Biochemist: The site on this phage head-tail adapter protein mixes greasy side chains with charged groups and exposed backbone. How does a minibinder cover it without stranding polar atoms away from water?

The target is: MRLPSEQVIQLVNKALRETFNDGILIYGQNKTKLSNTKKQIGKEFTQEGTLAFSELSAREQDYSFVDAMSRTLDLKLKTMYPPVLKGKLSNDYTVRIDNVEYNTVKIDRDPNNPYLYWYLQRVGVVNE

The starting binder is: QRIIDAYIRELKEAKKAVKKRPPDPDDARDMIEYVLQVVINAMKARGHSEDEILDALEALVPFSAKNFDADNVEELLKFLEFAIEFLEELR

Co-folded model of the target and the binder:
Amino acid sequence: MRLPSEQVIQLVNKALRETFNDGILIYGQNKTKLSNTKKQIGKEFTQEGTLAFSELSAREQDYSFVDAMSRTLDLKLKTMYPPVLKGKLSNDYTVRIDNVEYNTVKIDRDPNNPYLYWYLQRVGVVNE
Amino acid sequence: QRIIDAYIRELKEAKKAVKKRPPDPDDARDMIEYVLQVVINAMKARGHSEDEILDALEALVPFSAKNFDADNVEELLKFLEFAIEFLEELR
Repeated sequence: MRLPSEQVIQLVNKALRETFNDGILIYGQNKTKLSNTKKQIGKEFTQEGTLAFSELSAREQDYSFVDAMSRTLDLKLKTMYPPVLKGKLSNDYTVRIDNVEYNTVKIDRDPNNPYLYWYLQRVGVVNE
Repeated sequence: QRIIDAYIRELKEAKKAVKKRPPDPDDARDMIEYVLQVVINAMKARGHSEDEILDALEALVPFSAKNFDADNVEELLKFLEFAIEFLEELR
């Protein structure tokens, strides 16, 4: 089999070692709904996009970082960094995976690869 | 299935973005890497072998940085279109 260039071969070998087949996350924003009397009457989730992910094992330093923020690390995920998000990436997404909602503790950009690392804290089950 | 549907949606959004604003060479290279990773992941999710994946990638012929510039946005769009069609057949 003949491949078109050395750069493509390197990308192919890298991609063969990586997969993002563990699930799909939906990311977006929640806004609190208030009544005329300023009473909280609910929340509204606005989907901004969808990303396929692979689940990662958290390292000791990941737990230490999140613990220093007085938060809990429930999921560590890796996604591609889709080109359409360049310059638009937020750090405060609400994330939904199946029927479970998470808050984003941190999103890190890989310095050398188009990957994002999501550090998520579980909020609860979403009723639909 | 759901992963492949999400991949198709992402590539369609990338195609719209390229039409609105052609990427610079670094962003185009990142996009090519993204598309290659998406195709490989989709084929792995369907249980394809490495040989089948390499055959599909040979048909996609990715653009290198030396082949991409403002005058080659049509080639990037064709690459995206072919990748979308390929994933729709995998669905």

Structural biologist: All the structures and binding changes I describe are computed, with none measured at the bench. Each step edits the parent, the best binder so far.

Biochemist: What happens with Leu57→Ile and Pro62→Trp?

Structural biologist: In binder helix 3, Leu57 rests on target Val12, while Pro62 has no stable partner. Computed binding goes down. Ile57 still meets Val12 and Trp62 finds nothing lasting, so the contacts leave this unexplained.

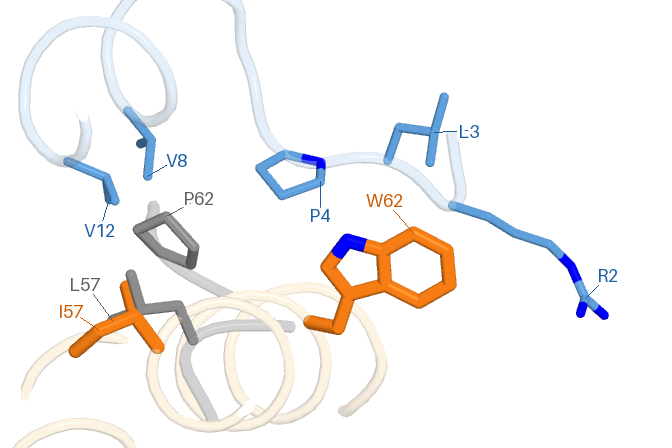
Leu57→Ile and Pro62→Trp near target Val8 and Val12, with old side chains gray, new ones orange and target residues blue. Throughout, dashed lines are the polar contacts of just the one model drawn; some don't hold up in repeat predictions, and the text doesn't count them.

Biochemist: And Pro62→Arg alone?

Structural biologist: Replacing that unengaged proline is predicted to impair binding. Arg62 only grazes target Met1. Proline may help shape the binder here.

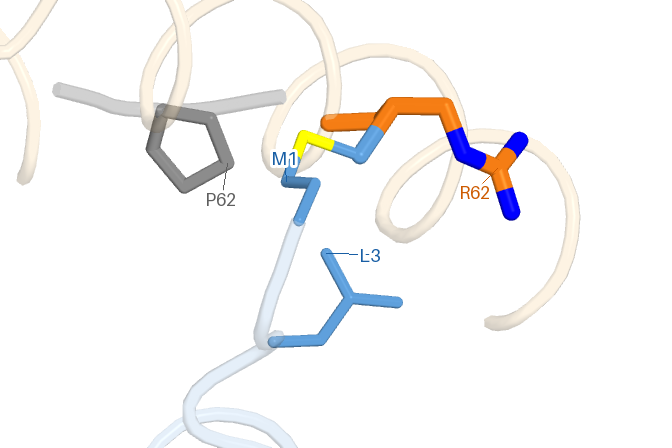
Pro62→Arg near target Met1 and Leu3, with the old binder overlaid on the new pose.

Biochemist: What about Ala6→Leu with Ile40→Val?

Structural biologist: Ala6, in helix 1, touches target Ile24; Ile40, in helix 2, covers target Val12, Ala15 and Leu16. Computed binding holds level, so the parent stays. Leu6 meets target Thr50, and Val40 keeps only Ala15. New contacts elsewhere may compensate.

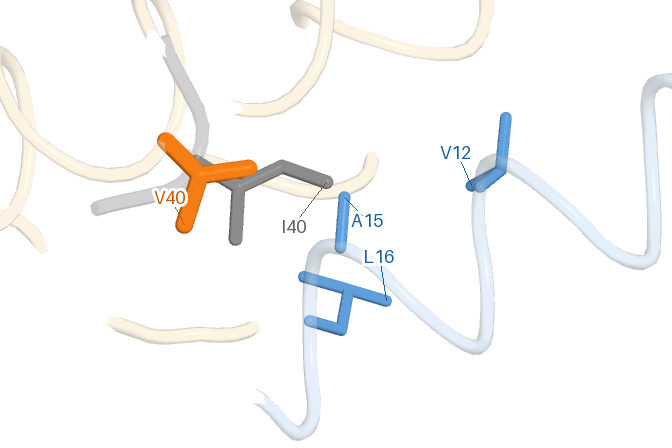
Ile40→Val beside target Val12, Ala15 and Leu16.

Biochemist: And Glu10→Asn?

Structural biologist: Glu10, in helix 1, lies against Leu51 on a target strand. The predicted gain is large, making this the parent. Asn10 merely brushes target Thr50 and Leu51, but binder Tyr7, Val38 and Asn41 now reach target Met80. Removing a charge that is costly to bury may let the helices settle.

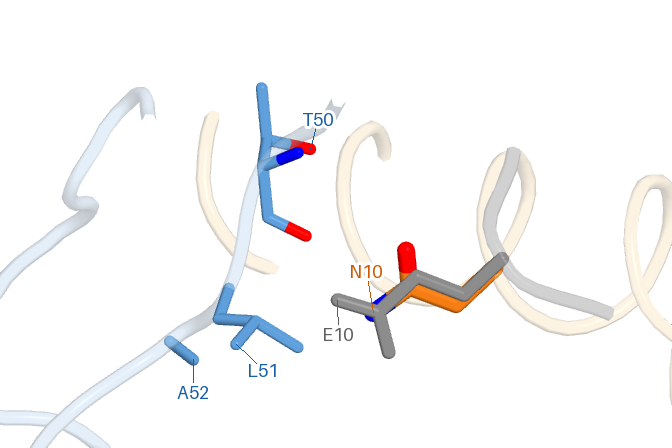
Glu10→Asn beside target Thr50, Leu51 and Ala52.

Biochemist: What does Ile40→Val do by itself?

Structural biologist: Ile40 spans target Val12, Ala15 and Leu16, and shortening it brings a predicted loss. Valine misses Val12, and the recent contacts with target Met80 disappear. The extra carbon seems useful in this parent, though its value may depend on context.

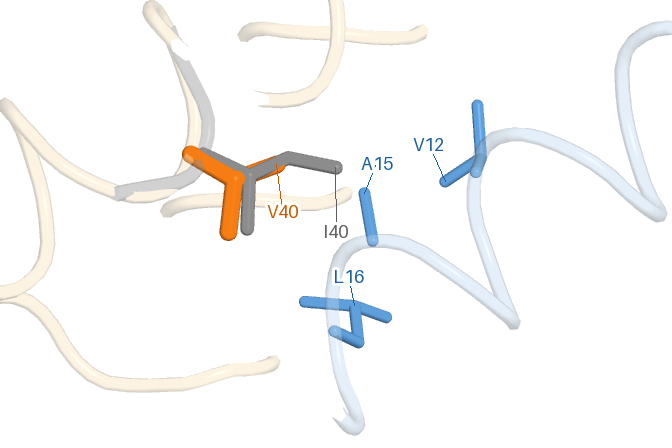
Ile40→Val against target Val12, Ala15 and Leu16.

Biochemist: How about Ile3→Leu with Ala6→Val?

Structural biologist: Both original residues touch target Ile24, and Ile3 also meets target Asn21. Computed binding goes up, and both edits carry forward. Leu3 keeps those partners, while Val6 spans target Ile24, Thr50 and Leu51. Fuller nonpolar packing plausibly helps, though neither edit is isolated.

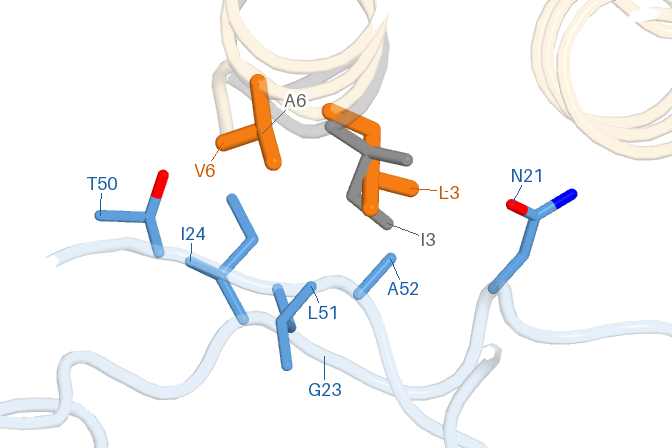
Ile3→Leu and Ala6→Val near target Asn21, Ile24, Thr50 and Leu51.

Biochemist: And Tyr7→Leu?

Structural biologist: Tyr7 sits on target Ala52 and hydrogen-bonds to the target's Asn21 and Phe20 backbone. Predicted binding is essentially unchanged, and the parent stands. Leu7 loses the bonds and skims Ala52. Perhaps those bonds only repay the cost of displacing water.

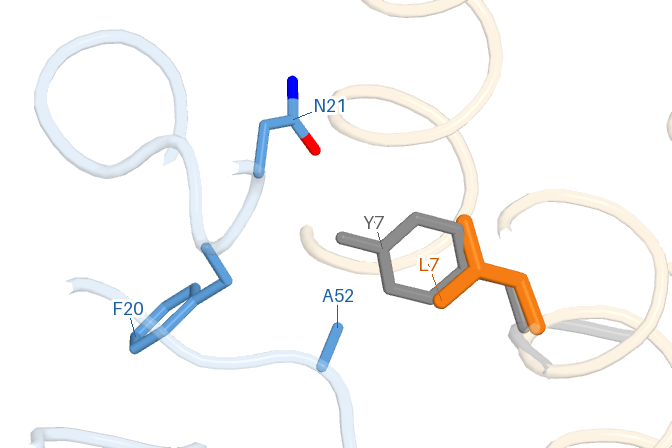
Tyr7→Leu beside target Phe20, Asn21 and Ala52.

Biochemist: What of Ile32→Met with Tyr34→Leu?

Structural biologist: In helix 2, Ile32 contacts target Leu3, and Tyr34 covers target Met80, Pro82 and Pro83. The prediction is about even, so neither is kept. Met32 moves to target Val8, while Leu34 retains Met80 and Pro83, apparently enough of that nonpolar patch.

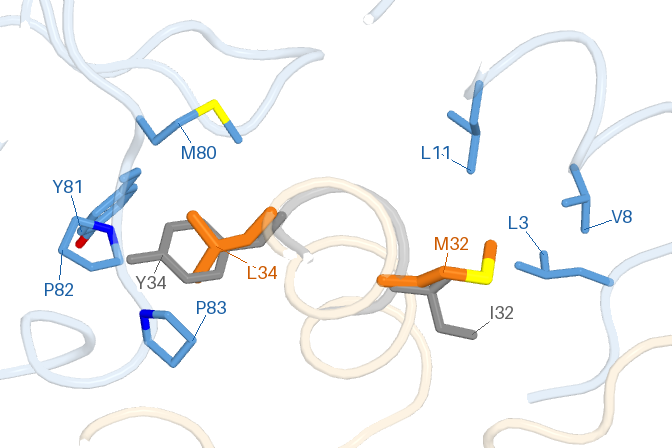
Tyr34→Leu and Ile32→Met with target Leu3, Val8, Met80 and Pro83.

Biochemist: And Gln37→Glu with Ile40→Val?

Structural biologist: Gln37 hydrogen-bonds to the target backbone at Ala15 and Glu18, nestling against Ala15, Phe20 and Met80. Ile40 touches target Ala15 and Leu16. Computed binding hardly moves, and the parent remains. Both replacements keep their packing. Glutamate cannot donate those backbone bonds, but accepts one from target Tyr115, possibly an even trade.

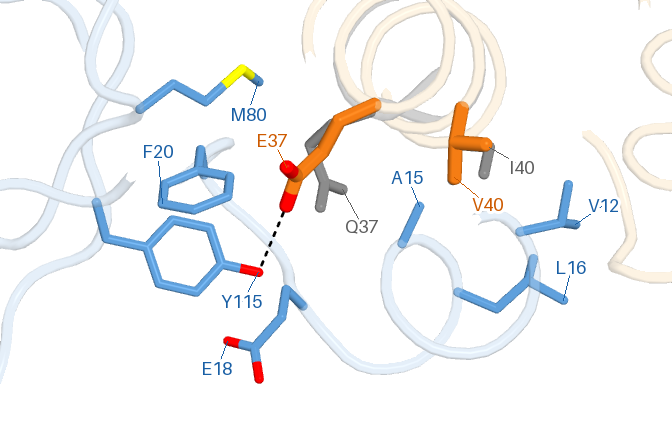
Gln37→Glu and Ile40→Val among target Ala15, Leu16, Phe20 and Tyr115.

Biochemist: What follows from Asn41→Leu and Lys66→Leu?

Structural biologist: Asn41 meets target Phe20, and its backbone bonds to target Asn21; Lys66, in helix 3, grazes target Leu3. The pair is predicted to impair binding. Leu41 contacts target Glu18, Thr19, Phe20 and Met80, and Leu66 skims target Gln7. The binder shifts, losing its Tyr7 hydrogen bonds and Glu33 salt bridge, which may outweigh the added packing.

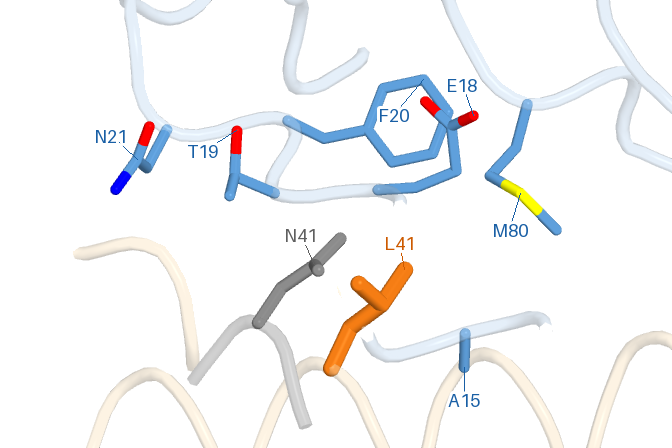
Asn41→Leu near target Glu18, Thr19, Phe20 and Met80.

Biochemist: And Val6→His with Lys44→His?

Structural biologist: Val6 sits among target Ile24, Thr50 and Leu51. Lys44, in helix 2, hydrogen-bonds to the target's Thr19 and the backbone of Leu16 and Glu18. Computed binding goes down sharply. His6 loses Leu51, and His44 only brushes target Asn21. Histidine probably lacks lysine's reach, though either edit could be responsible.

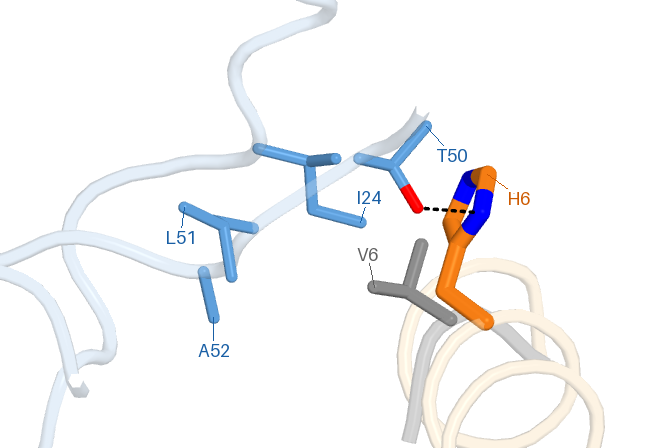
Val6→His beside target Ile24, Thr50 and Leu51.

Biochemist: How do Glu33→Ala and Ile40→Leu fare?

Structural biologist: Glu33 pairs with target Lys14 and lies along target Leu11 and Pro114; Ile40 meets target Ala15 and Leu16. There is a large predicted loss. Leu40 keeps those partners, but Ala33 gives up the salt bridge and most packing, making it the likelier cause.

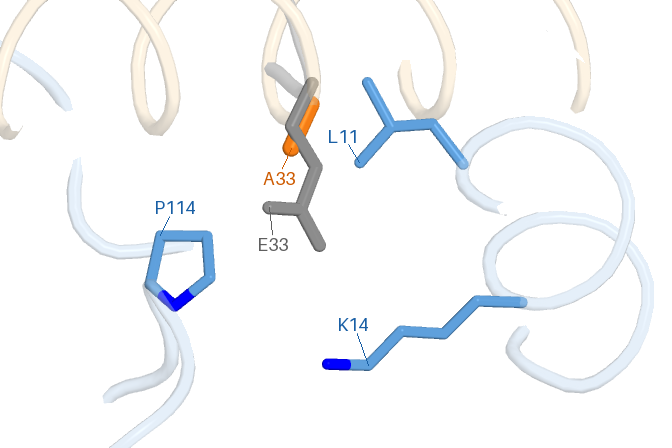
Glu33→Ala beside target Leu11, Lys14 and Pro114.

Biochemist: And Tyr34→Val with Ala65→Ile?

Structural biologist: Tyr34 covers target Met80, Pro82 and Pro83, while Ala65, in helix 3, scarcely reaches target Leu3. Computed binding goes down. Val34 keeps only Met80, and Ile65 grazes target Val8. Unlike leucine, valine may be too short to reach Pro83.

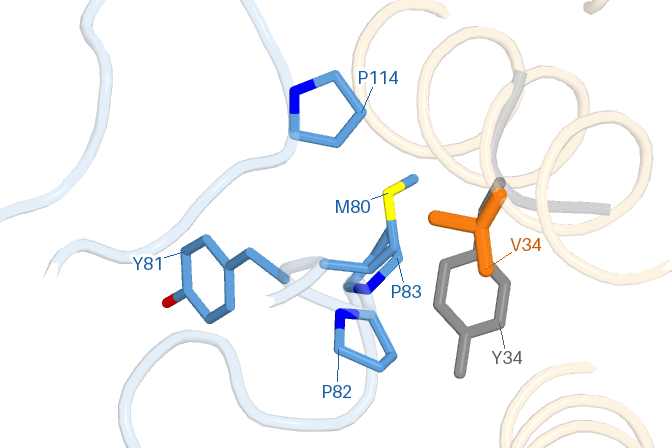
Tyr34→Val near target Met80, Pro82 and Pro83.

Biochemist: What about Val6→Tyr with Pro25→Leu?

Structural biologist: Val6 contacts target Ile24, Thr50 and Leu51; Pro25, early in helix 2, brushes target Met1. These edits are predicted to impair binding severely. Leu25 settles on Met1, while Tyr6, like histidine, loses Leu51. A ring may fit poorly there, although losing proline could also matter.

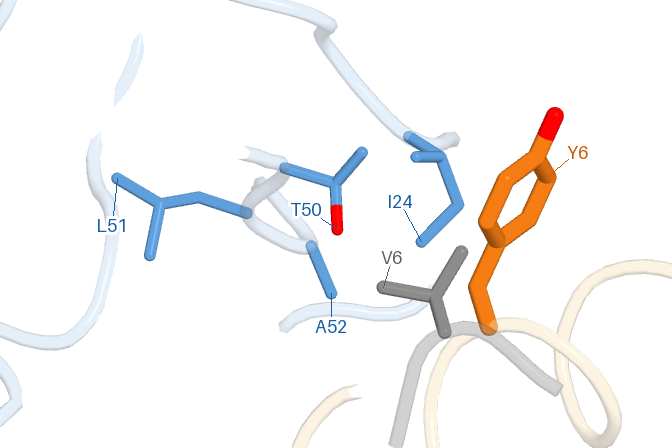
Val6→Tyr beside target Ile24, Thr50 and Leu51.

Biochemist: And Asn41→Leu with Ala70→Val?

Structural biologist: Asn41 engages target Phe20 and Asn21, and Ala70, in a binder loop, skims target Met1. The result is a predicted loss. Val70 has no steady partner, and Leu41 meets target Glu18, Phe20 and Met80. The binder again shifts and sheds the same polar links, implicating the shared leucine.

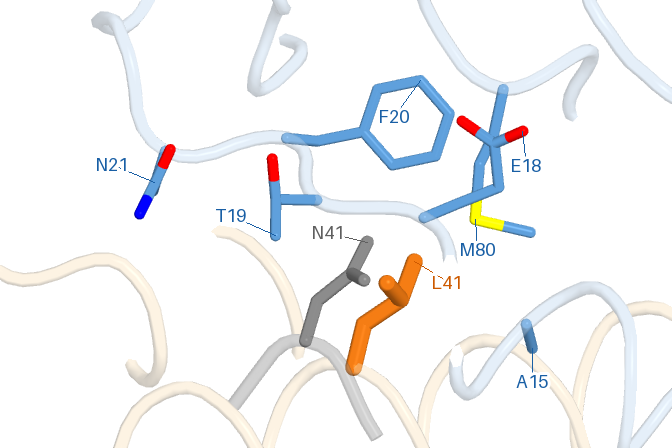
Asn41→Leu among target Glu18, Phe20, Asn21 and Met80.

Biochemist: What do Asn10→Asp and Ala45→Ile do?

Structural biologist: In this parent, Asn10 hydrogen-bonds to the backbone of target Thr50, and Ala45, in helix 2, grazes target Asn21. Computed binding goes down steeply. Asp10 loses that bond, binder Val6 leaves target Thr50 and Leu51, and Ile45 finds no partner. As with glutamate, negative charge seems unwelcome here, though Ile45 may contribute.

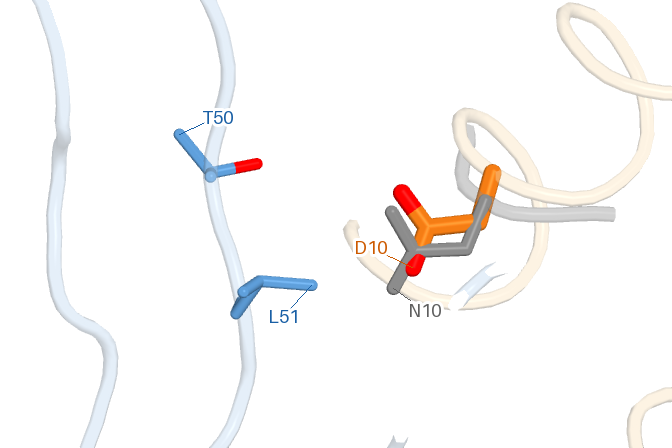
Asn10→Asp beside target Thr50 and Leu51.

Biochemist: And Arg9→Gln with Met31→Leu?

Structural biologist: Arg9, in helix 1, lightly touches target Gln47 and Thr50; Met31, in helix 2, rests on target Pro83. The pair is predicted to improve binding and joins the parent. Gln9 only brushes Thr50, and Leu31 only Pro83, but binder Ala17 now meets Pro83 and binder Ser64 meets target Val8. The benefit may be indirect, and neither edit can claim it alone.

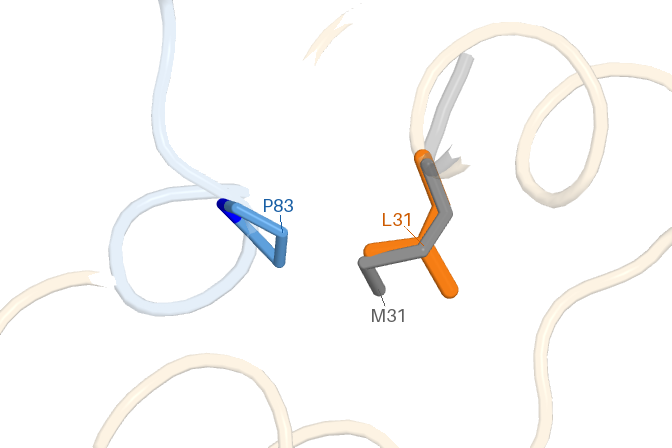
Met31→Leu beside target Pro83.

Biochemist: How about Tyr34→Ile with Asp69→Glu?

Structural biologist: Tyr34 lies over target Met80, Pro82 and Pro83, while Asp69, in a binder loop, has no lasting contact. This step gives a predicted loss. Glu69 gains a salt bridge to target Arg2, but Ile34 meets target Met80 and Pro114 and leaves Pro82 and Pro83. As with valine, branching near the backbone may misdirect the side chain.

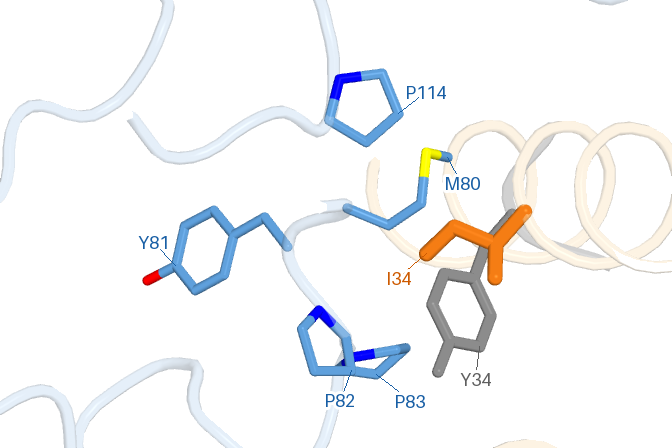
Tyr34→Ile near target Met80, Pro83 and Pro114.

Biochemist: Which design is best overall?

Structural biologist: The one carrying Ile3→Leu, Ala6→Val, Arg9→Gln, Glu10→Asn and Met31→Leu, with a confidently modelled interface and a large predicted gain over the start.

Its sequence is: QRLIDVYIQNLKEAKKAVKKRPPDPDDARDLIEYVLQVVINAMKARGHSEDEILDALEALVPFSAKNFDADNVEELLKFLEFAIEFLEELR

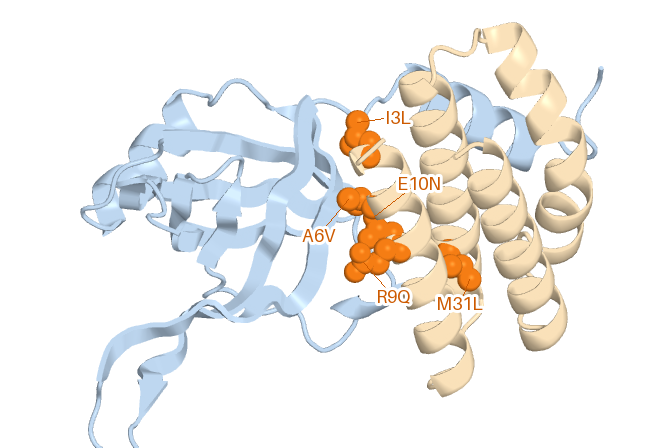
The final complex, with the target pale blue, the binder pale orange and side chains that differ from the start as orange spheres.

Biochemist: So what does this target want?

Structural biologist: On binder helix 1, the predictions favor leucine at 3 and compact valine at 6 against target Ile24, with neutral asparagine at 10 bonding to the strand's backbone. On helix 2, they favor glutamate at 33 opposite target Lys14, tyrosine or leucine at 34 reaching target Pro83, and isoleucine at 40. Glutamine at 37, asparagine at 41 and lysine at 44 supply hydrogen bonds where the target's helix becomes a loop. Helix 3 adds nonpolar cover through Leu54, Leu57 and Val61.

They disfavor acids at 10, rings at 6, valine or isoleucine at 34, leucine at 41, shortening 33 or 44, and replacing Pro62. Most of those warnings come from paired edits, so they remain inferences.